# Side-chain changes in a minibinder for UPF0303 protein Back11_45740

The target is the UPF0303 protein Back11_45740 from Bacillales.

Target sequence: MEDTKALLEQLKREEAILKFDSFTNETALQVGAKLVEVALQQNLPVTIDISRGDLQLFRATLPNSTKDADSWIRRKNRVVNQFSQSSYLIGTRMKLLNMTMQEFALLDPMEYAANGGAFPIVVENAGFIGTITVAGLSQEEDHELVITVLKQFLNKEV

Starting binder: MKFSKAQLLAYLKAVKGVDDREEWKEKMRELLAKNGIELSVDEGMKSILKSAKDFPGVAKEYYS

Predicted structure:
């Protein structure tokens, strides 16, 4: 599918460009606060999570976000932690291959959700360290909210 | 047919980074042939999935 191939190339470009020079607990607070600001301005019913492995650095449940968002965040984060690639990129690869998570990587789809909204925190010269995640919208919208904020925060074009 | 843990790791290695279904099929055919396995790609995939139930941590081991 030509549209899906184009999407994959776009996602690869986003992940190659949207990297941090450094990432501290203060960085997580700043990015998280910007996500909240943008989401509130648009009345988006999302939950936001920023984590470094098992350490939760930022969490916000905005008005009208539901209990389901917590499960989606955990399952999307498992994908990013497993592959060091965004949950949208992995889902797009699976779509191009026409595969389930079981076929793709021998992983349980009940525990690993390859759906947009979770994005890898990659630090130049240190590598992958954690996740920035939004849940509560469509997968495309969850992903785009993260990308929009990261482009602004990092002052980068994709 | 049951795949060994080593063969499951070889599967994960063979298909790593593959984004095209026809390329994936070719990698699978090569894997099956290399191991002397006379299964179609679909039959091979079903057998791999059945075998993976015996090694639930294999993906974590490969990517660790």
């Amino acid at each position: 599918m030509e549209d899906t191939k184009a999407l994959l190339e776009q996602l690869k470009r986003e992940e190659a460009i949207l990297k941090f020079d450094s990432f501290t607990n203060e960085t997580a607070l700043q990015v998280g606060a910007k996500l909240v600001e943008v989401a509130l301005q648009q009345n988006l019913p999302v939950t936001i999570d920023i984590s470094r492995g098992d350490l939760q650095l930022f969490r916000a449940t905005l008005p009208n976000s539901t209990k389901d968002a917590d499960s989606w965040i955990r399952r999307k984060n498992r994908v990013v932690n497993q592959f060091s690639q965004s949950s949208y990129l992995i889902g797009t690869r699976m779509k191009l291959l026409n595969m389930t998570m079981q076929e793709f990587a021998l992983l349980d789809p009940m525990e690993y959700a390859a759906n947009g909204g979770a994005f890898p925190i990659v630090v130049e010269n240190a590598g992958f360290i954690g996740t920035i995640t939004v849940a509560g919208l469509s997968q495309e919208e969850d992903h785009e909210l993260v990308i929009t904020v990261l482009k602004q925060f990092l002052n980068k074009e994709v | 047919m049951k795949f060994s843990k080593a063969q499951l790791l070889a599967y994960l290695k063979a298909v790593k980074g593959v984004d095209d279904r026809e390329e994936w099929k070719e990698k699978m055919r090569e894997l099956l042939a290399k191991n002397g396995i006379e299964l179609s790609v679909d039959e091979g995939m079903k057998s791999i999935l059945k075998s993976a139930k015996d090694f639930p941590g294999v993906a974590k081991e490969y990517y660790s």

All structures and binding effects described here are computed predictions, not laboratory measurements.

## V15I and L49F

The starting binder is the first reference. Its Val15, in helix 1, grazes target Phe104, and its Leu49, in helix 3, rests against target Gln102 and Glu103. Enlarging both is expected to hurt binding severely. Ile15 makes only glancing contacts, while Phe49 keeps the leucine's partners and adds target Leu106. The extra bulk may fit poorly, though either change could be responsible.

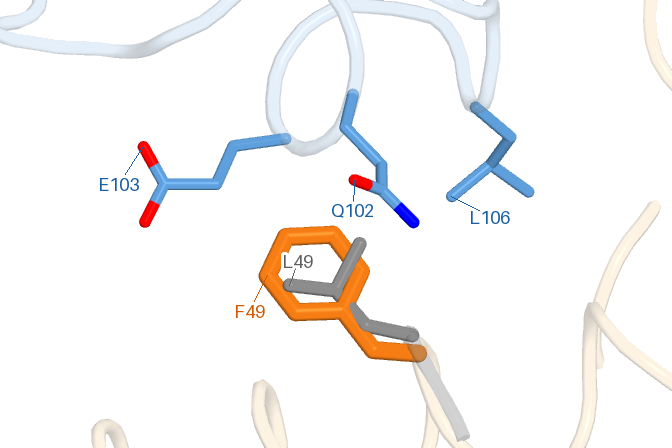
L49F beside target Gln102, Glu103 and Leu106, with the old side chain in gray, the new one in orange and target residues in blue. Here and below, any dashes link polar atoms that lie close in one sampled model; a bond that most other predictions lack is treated as absent in the text.

## L8N

Binder Leu8, in helix 1, lies at the edge of the interface, just reaching target Leu106. Asparagine here is expected to hurt. Both Asn8 and binder Ile48 now pack against Leu106, so the contacts do not explain the decline. Asparagine's low helix propensity may play a part.

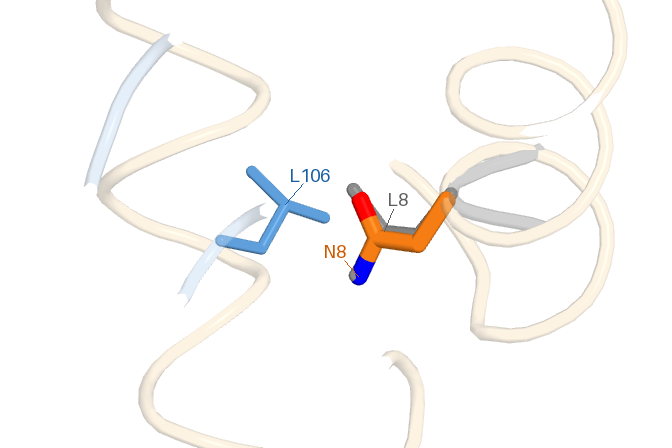
L8N with target Leu106.

## W24F and K60Q

Binder Trp24, in helix 2, lies against target Met99, while Lys60, in helix 4, only brushes target Gln82 and Tyr112. Together the changes are expected to help, and this design becomes the reference. Phe24 retains Met99, and Gln60 hydrogen-bonds to Tyr112. Binder Val15 also engages, packing on target Met99 and Phe104 and bonding through its backbone to target Arg93. The smaller ring may let helix 1 settle closer, but the two contributions cannot be separated.

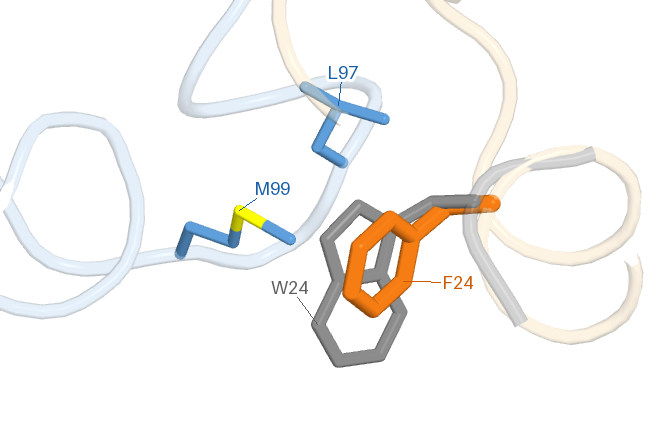
W24F with target Leu97 and Met99.

## L12Q and A52L

Binder Leu12, in helix 1, covers target Ala105 and Leu106, and Ala52, in helix 3, meets the same leucine. The pair is expected to hurt badly. Both new residues touch Leu106, but Gln12 gives up Ala105, and binder Val15 loses its hold on target Arg93, Met99 and Phe104. A polar amide on a nonpolar patch, crowding at position 52, or both could be the cause.

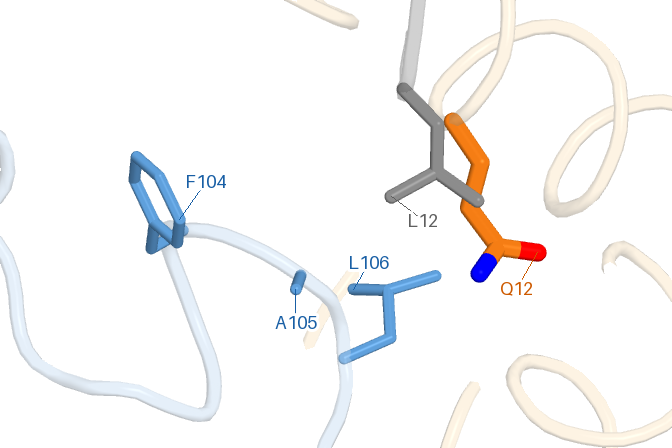
L12Q with target Phe104, Ala105 and Leu106.

## A59N

In helix 4, binder Ala59 packs against target Leu107 and hydrogen-bonds through its backbone to target Gln82. Changing it to asparagine is expected to hurt. Asn59 nevertheless keeps Leu107 and bonds to both Gln82 and the backbone of target Ala105. Those bonds perhaps fail to repay the cost of fitting a larger, polar group into a close space.

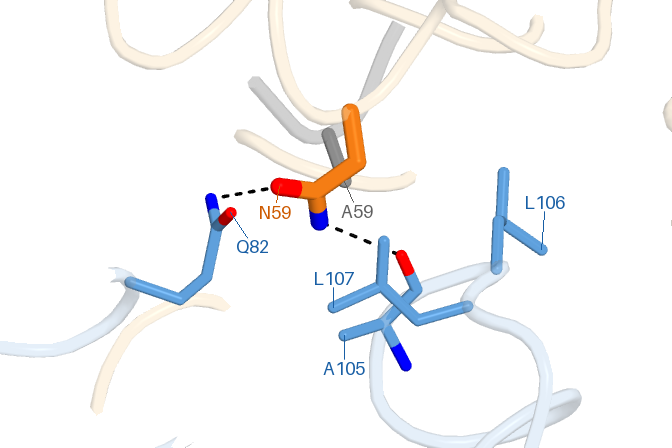
A59N among target Gln82, Ala105, Leu106 and Leu107.

## I48G and A59L

Binder Ile48, in helix 3, has slight contact with target Leu106, and Ala59 meets target Gln82 and Leu107. This combination is expected to hurt greatly. The complex cannot be placed with confidence, so new contacts are unknown. Glycine could destabilize helix 3, and leucine could be too large for position 59.

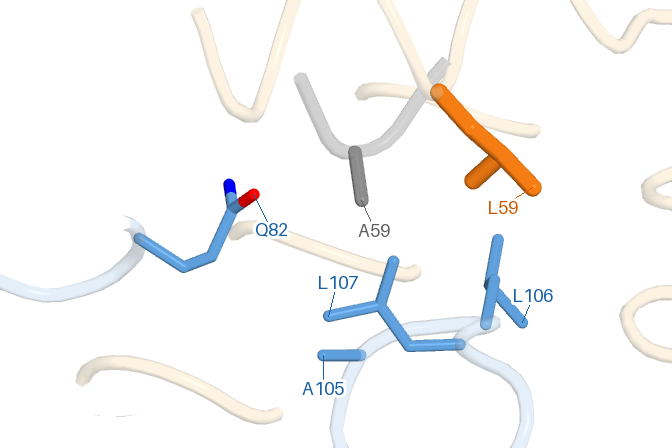
A59L, overlaid on the reference pose, with target Gln82, Ala105, Leu106 and Leu107.

## L12F and D20P

Binder Leu12 sits on target Ala105 and Leu106, while Asp20, in the loop after helix 1, forms a salt bridge with target Lys5. The two changes are expected to hurt severely, and no reliable binding arrangement emerges. Proline removes the charge and restricts the loop, while phenylalanine may overfill the leucine's site. Either could account for the result.

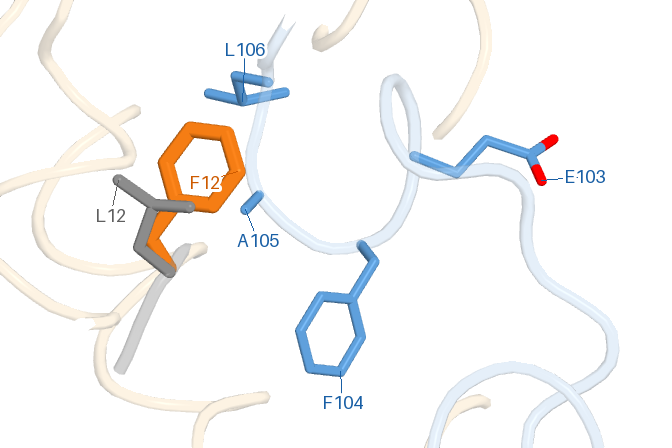
L12F, overlaid on the reference pose, with target Glu103, Phe104, Ala105 and Leu106.

## K50E and A59G

Binder Lys50, in helix 3, has no lasting contact with the target, whereas Ala59 touches target Gln82 and Leu107. Predicted binding is essentially unchanged, and the reference stays. Glu50 also remains out of contact, and Gly59 only skims the target. Binder Gln60 gains a backbone bond to Gln82 and packing on Leu107, while binder Arg21 loses a bond to the backbone of target Asn98. Gains and losses may cancel.

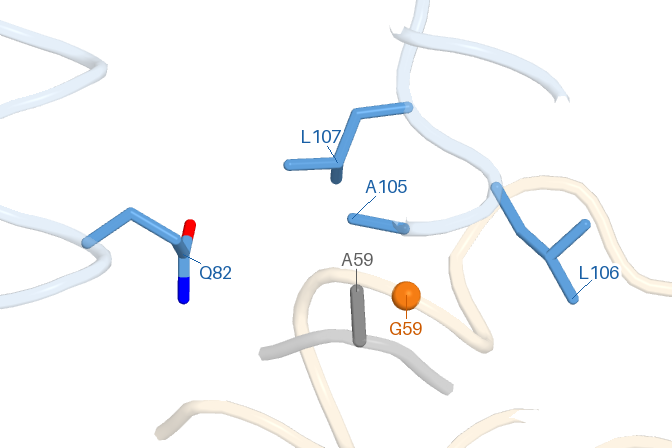
A59G with target Gln82, Ala105, Leu106 and Leu107.

## V58Y

Binder Val58, in helix 4, is among the nonpolar residues surrounding target Leu106. A tyrosine in its place is expected to hurt. Tyr58 finds no stable partner on the target, although binder Ala59 now reaches Leu106 and binder Tyr63 reaches target Ala105. The ring probably cannot occupy the compact space that valine fills.

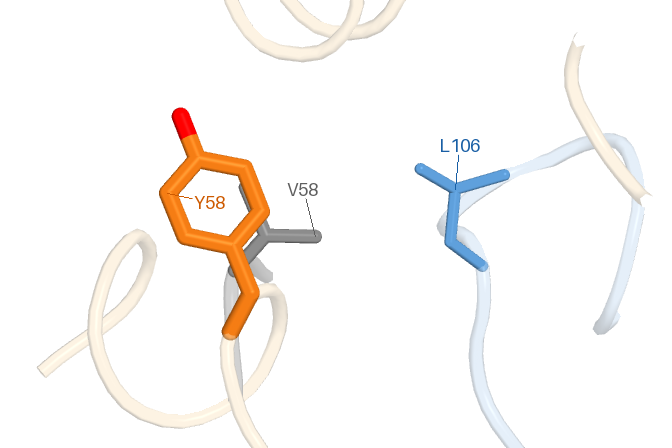
V58Y with target Leu106.

## V15Q

In the reference, binder Val15 packs against target Met99 and Phe104, with a backbone bond to target Arg93. The change to glutamine is expected to hurt. Gln15 trades these contacts for a hydrogen bond to the backbone of Phe104. A compact nonpolar group appears to suit the methionine and phenylalanine surface better than a long polar one.

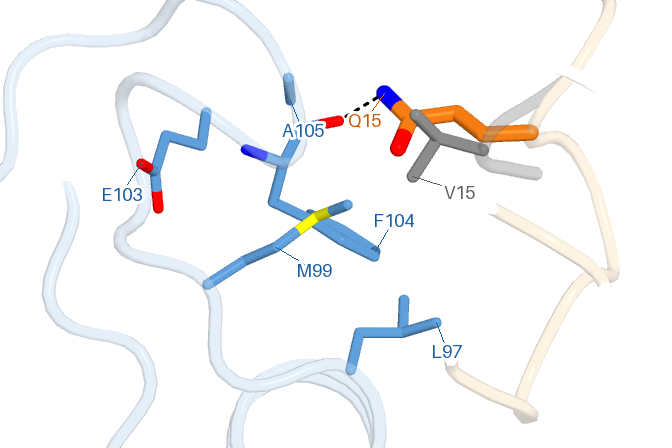
V15Q with target Leu97, Met99, Glu103, Phe104 and Ala105.

## V58F

Binder Val58, which contacts target Leu106, here becomes phenylalanine. This is expected to hurt. Like tyrosine, Phe58 makes no sustained contact, and binder Val15 additionally loses target Arg93, Met99 and Phe104. Because both aromatic residues fare worse, ring size is a likelier problem than the tyrosine hydroxyl.

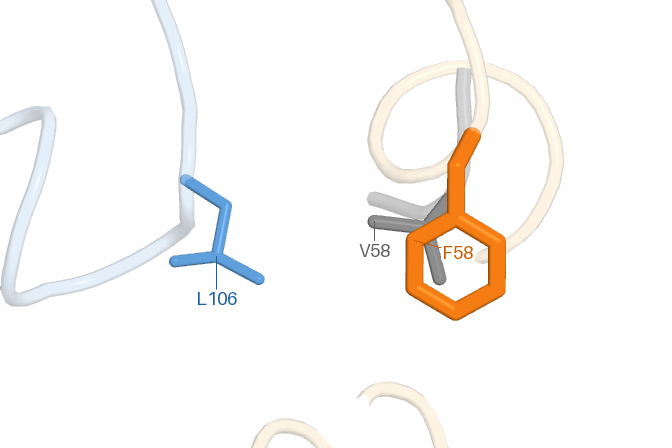
V58F with target Leu106.

## K16E and M45R

Binder Lys16, in helix 1, grazes target Arg93, and Met45, in helix 3, packs along target Glu103. These charge changes are expected to hurt considerably. Arg45 forms a salt bridge with Glu103, but Glu16 still scarcely reaches Arg93, and the contacts of binder Val15 disappear. The new ion pair may not offset the lost nonpolar packing, though neither change is tested alone.

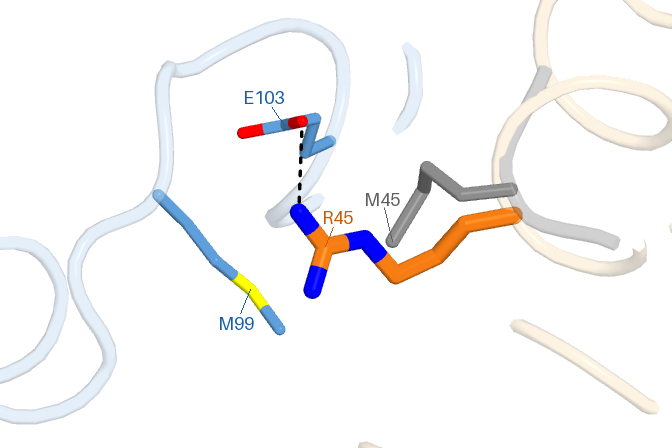
M45R with target Met99 and Glu103.

## A59G

Binder Ala59, with its backbone bond to target Gln82 and packing on target Leu107, becomes glycine while Lys50 is retained. The change is expected to help, and the design is carried forward as the reference. Gly59 touches the target only lightly, but neighboring Gln60 now packs on Gln82 and Leu107 and bonds to Gln82 through its backbone. Gln60 gives up target Tyr112, and binder Arg21 gives up target Asn98.

Removing the methyl group plausibly lets helix 4 seat better, consistent with the poorer results for asparagine and leucine. The earlier neutral pairing now suggests that K50E cancels this benefit, for reasons the contacts do not reveal.

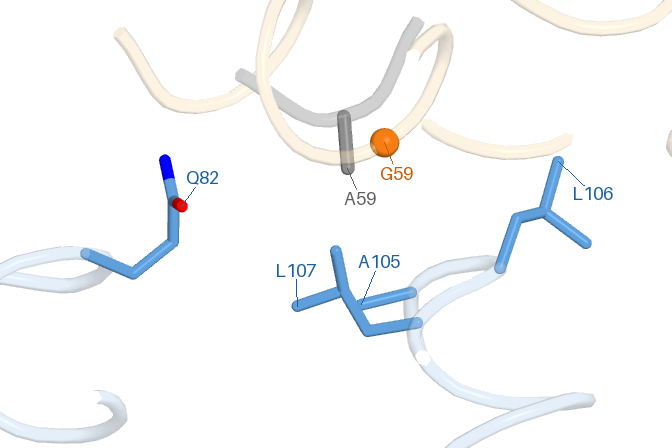
A59G with target Gln82, Ala105, Leu106 and Leu107.

## D20Q

Binder Asp20 pairs its loop carboxylate with target Lys5. Neutral glutamine is expected to hurt. The salt bridge disappears, Gln20 merely brushes target Leu97, and binder Val15 loses its contacts, although binder Gln60 regains target Tyr112. The bridge may help position the loop and the adjoining end of helix 1.

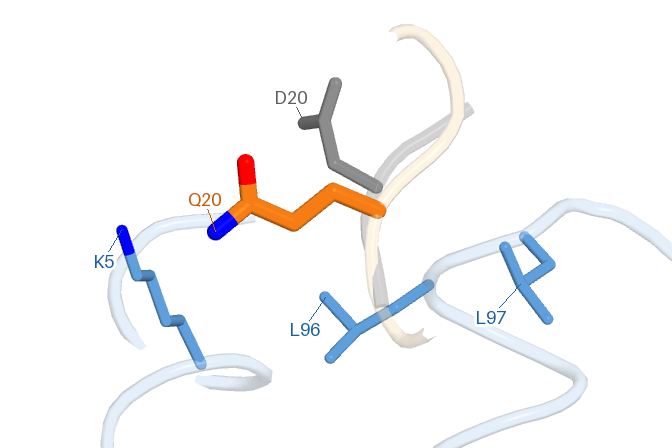
D20Q with target Lys5, Leu96 and Leu97.

## L12M and D20A

Binder Leu12 packs on target Ala105 and Leu106, and Asp20 is bridged to target Lys5. Replacing both is expected to hurt substantially. Met12 preserves the leucine's contacts, but Ala20 only grazes target Leu97, and binder Val15 again disengages. The lost charge probably contributes, as with D20Q, and the flexible methionine may add to the cost.

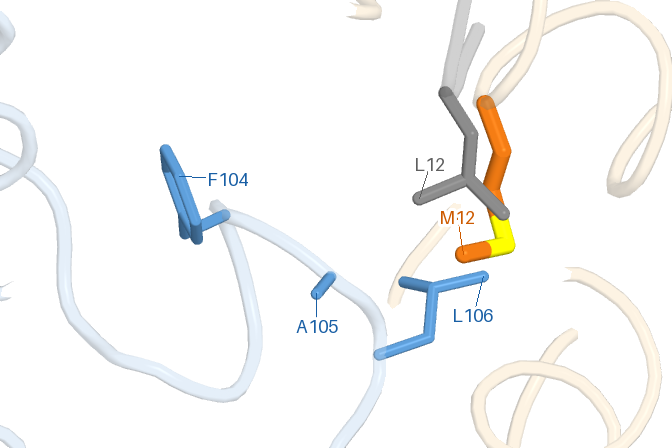
L12M with target Phe104, Ala105 and Leu106.

## D19S and L49V

Binder loop residue Asp19 forms salt bridges with target Lys12 and Arg93 and touches target Leu8. Binder Leu49 lies against target Gln102 and Glu103. Shortening both is expected to hurt greatly. Ser19 retains only packing on Arg93, whereas Val49 keeps the leucine's partners. The missing salt bridges are the most visible explanation, although valine is also less suited to a helix.

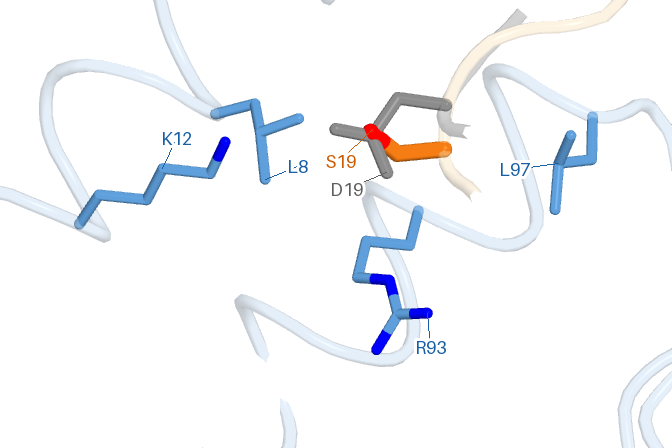
D19S with target Leu8, Lys12, Arg93 and Leu97.

## V18W and Y63S

Binder Val18, in the loop, bonds through its backbone to target Arg93. Binder Tyr63, in helix 4, packs on target Gln82, Phe83 and Ala105, with a backbone bond to Gln82. The pair is expected to hurt. Trp18 keeps its bond and reaches target Met99, but binder Val15 loses Met99 and binder Asp19 loses target Leu8 and Lys12. Ser63 bonds to Gln82 while leaving Phe83 and Ala105. Either a disturbed loop or the missing ring could explain the decline.

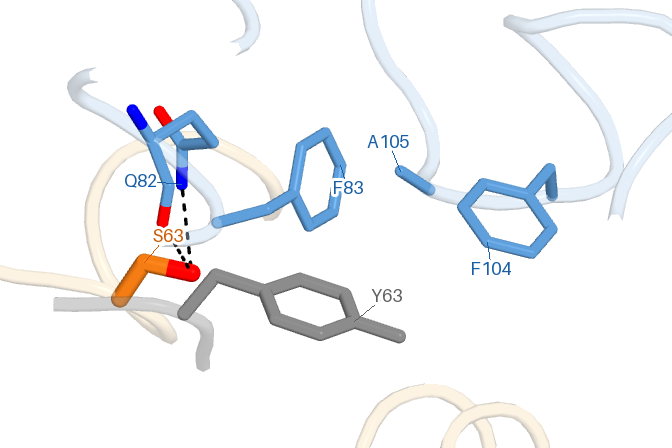
Y63S with target Gln82, Phe83, Phe104 and Ala105.

## Q60M

Binder Gln60 packs against target Gln82 and Leu107 and bonds to Gln82 through its backbone. Methionine, similar in length but nonpolar, is expected to hurt. Met60 keeps only Leu107, and binder Val15 loses its bond to target Arg93. An amide may suit this partly polar site better, although the lost bonds involve the binder's backbone, so the effect is probably indirect.

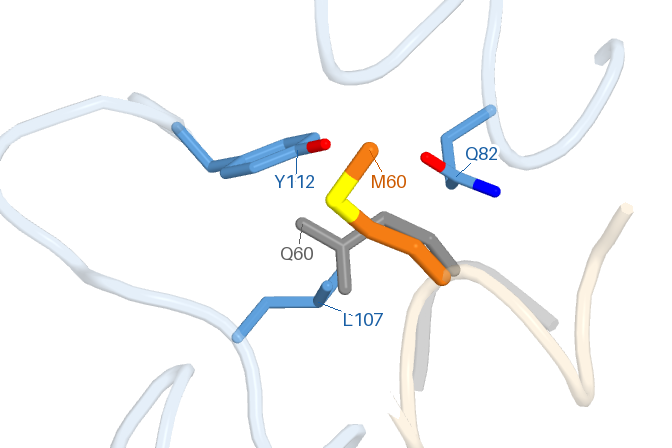
Q60M with target Gln82, Leu107 and Tyr112.

## R21T and A52V

Binder Arg21, in helix 2, lies along target Leu97 and hydrogen-bonds to its backbone, while Ala52 contacts target Leu106. These changes are expected to hurt severely. Thr21 bonds to the backbone of target Leu96 instead, Val52 stays on Leu106, and binder Val15 loses its contacts. Threonine's short reach and crowding at position 52 are both possible causes.

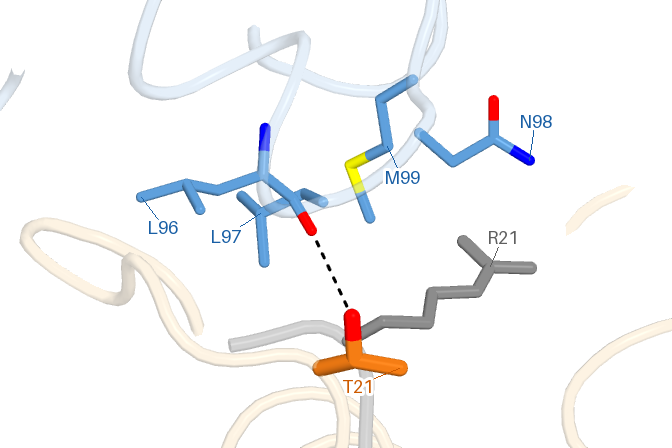
R21T with target Leu96, Leu97, Asn98 and Met99.

## The final design

The best design carries W24F, K60Q and A59G. It is predicted to bind far better than the starting binder, and its interface is modelled with confidence.

Final binder: MKFSKAQLLAYLKAVKGVDDREEFKEKMRELLAKNGIELSVDEGMKSILKSAKDFPGVGQEYYS

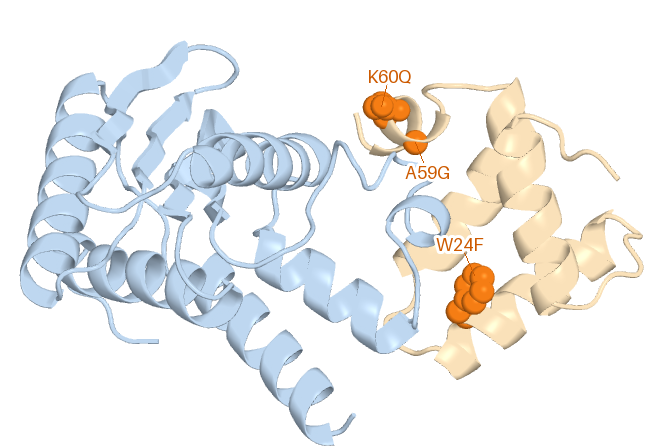
The final complex, with the target in pale blue, the binder in pale orange and the side chains that differ from the start as orange spheres.

## What the predictions favor

The predictions favor modest nonpolar side chains around the target's Met99 to Leu107 segment. Binder Leu12, Ala52 and Val58 surround target Leu106, while binder Val15 and Phe24 meet target Met99. Val15 also reaches target Phe104 and Arg93, and its contacts vanish in many poorer designs. Binder Met45 and Leu49 pack along target Glu103, whose backbone bonds to binder Tyr11.

In the binder's loop, the favored residues are acidic: Asp19 for target Lys12 and Arg93, and Asp20 for target Lys5. Nearby, the long side chain of binder Arg21 lies along target Leu97. Near target Gln82, the preferred binder arrangement is glycine at 59, glutamine at 60 and the Tyr63 ring against target Phe83.

Single changes argue against aromatic rings at binder position 58, polar amides at 8, 15 and 59, methionine at 60 and loss of the charge at 20. Enlarging Ala52 or replacing Leu12, Asp19, Arg21, Met45, Leu49 or Tyr63 also looks unfavorable, but that evidence comes only from paired changes. Added hydrogen bonds or salt bridges do not reliably improve predicted binding, especially when they come at the expense of close nonpolar packing.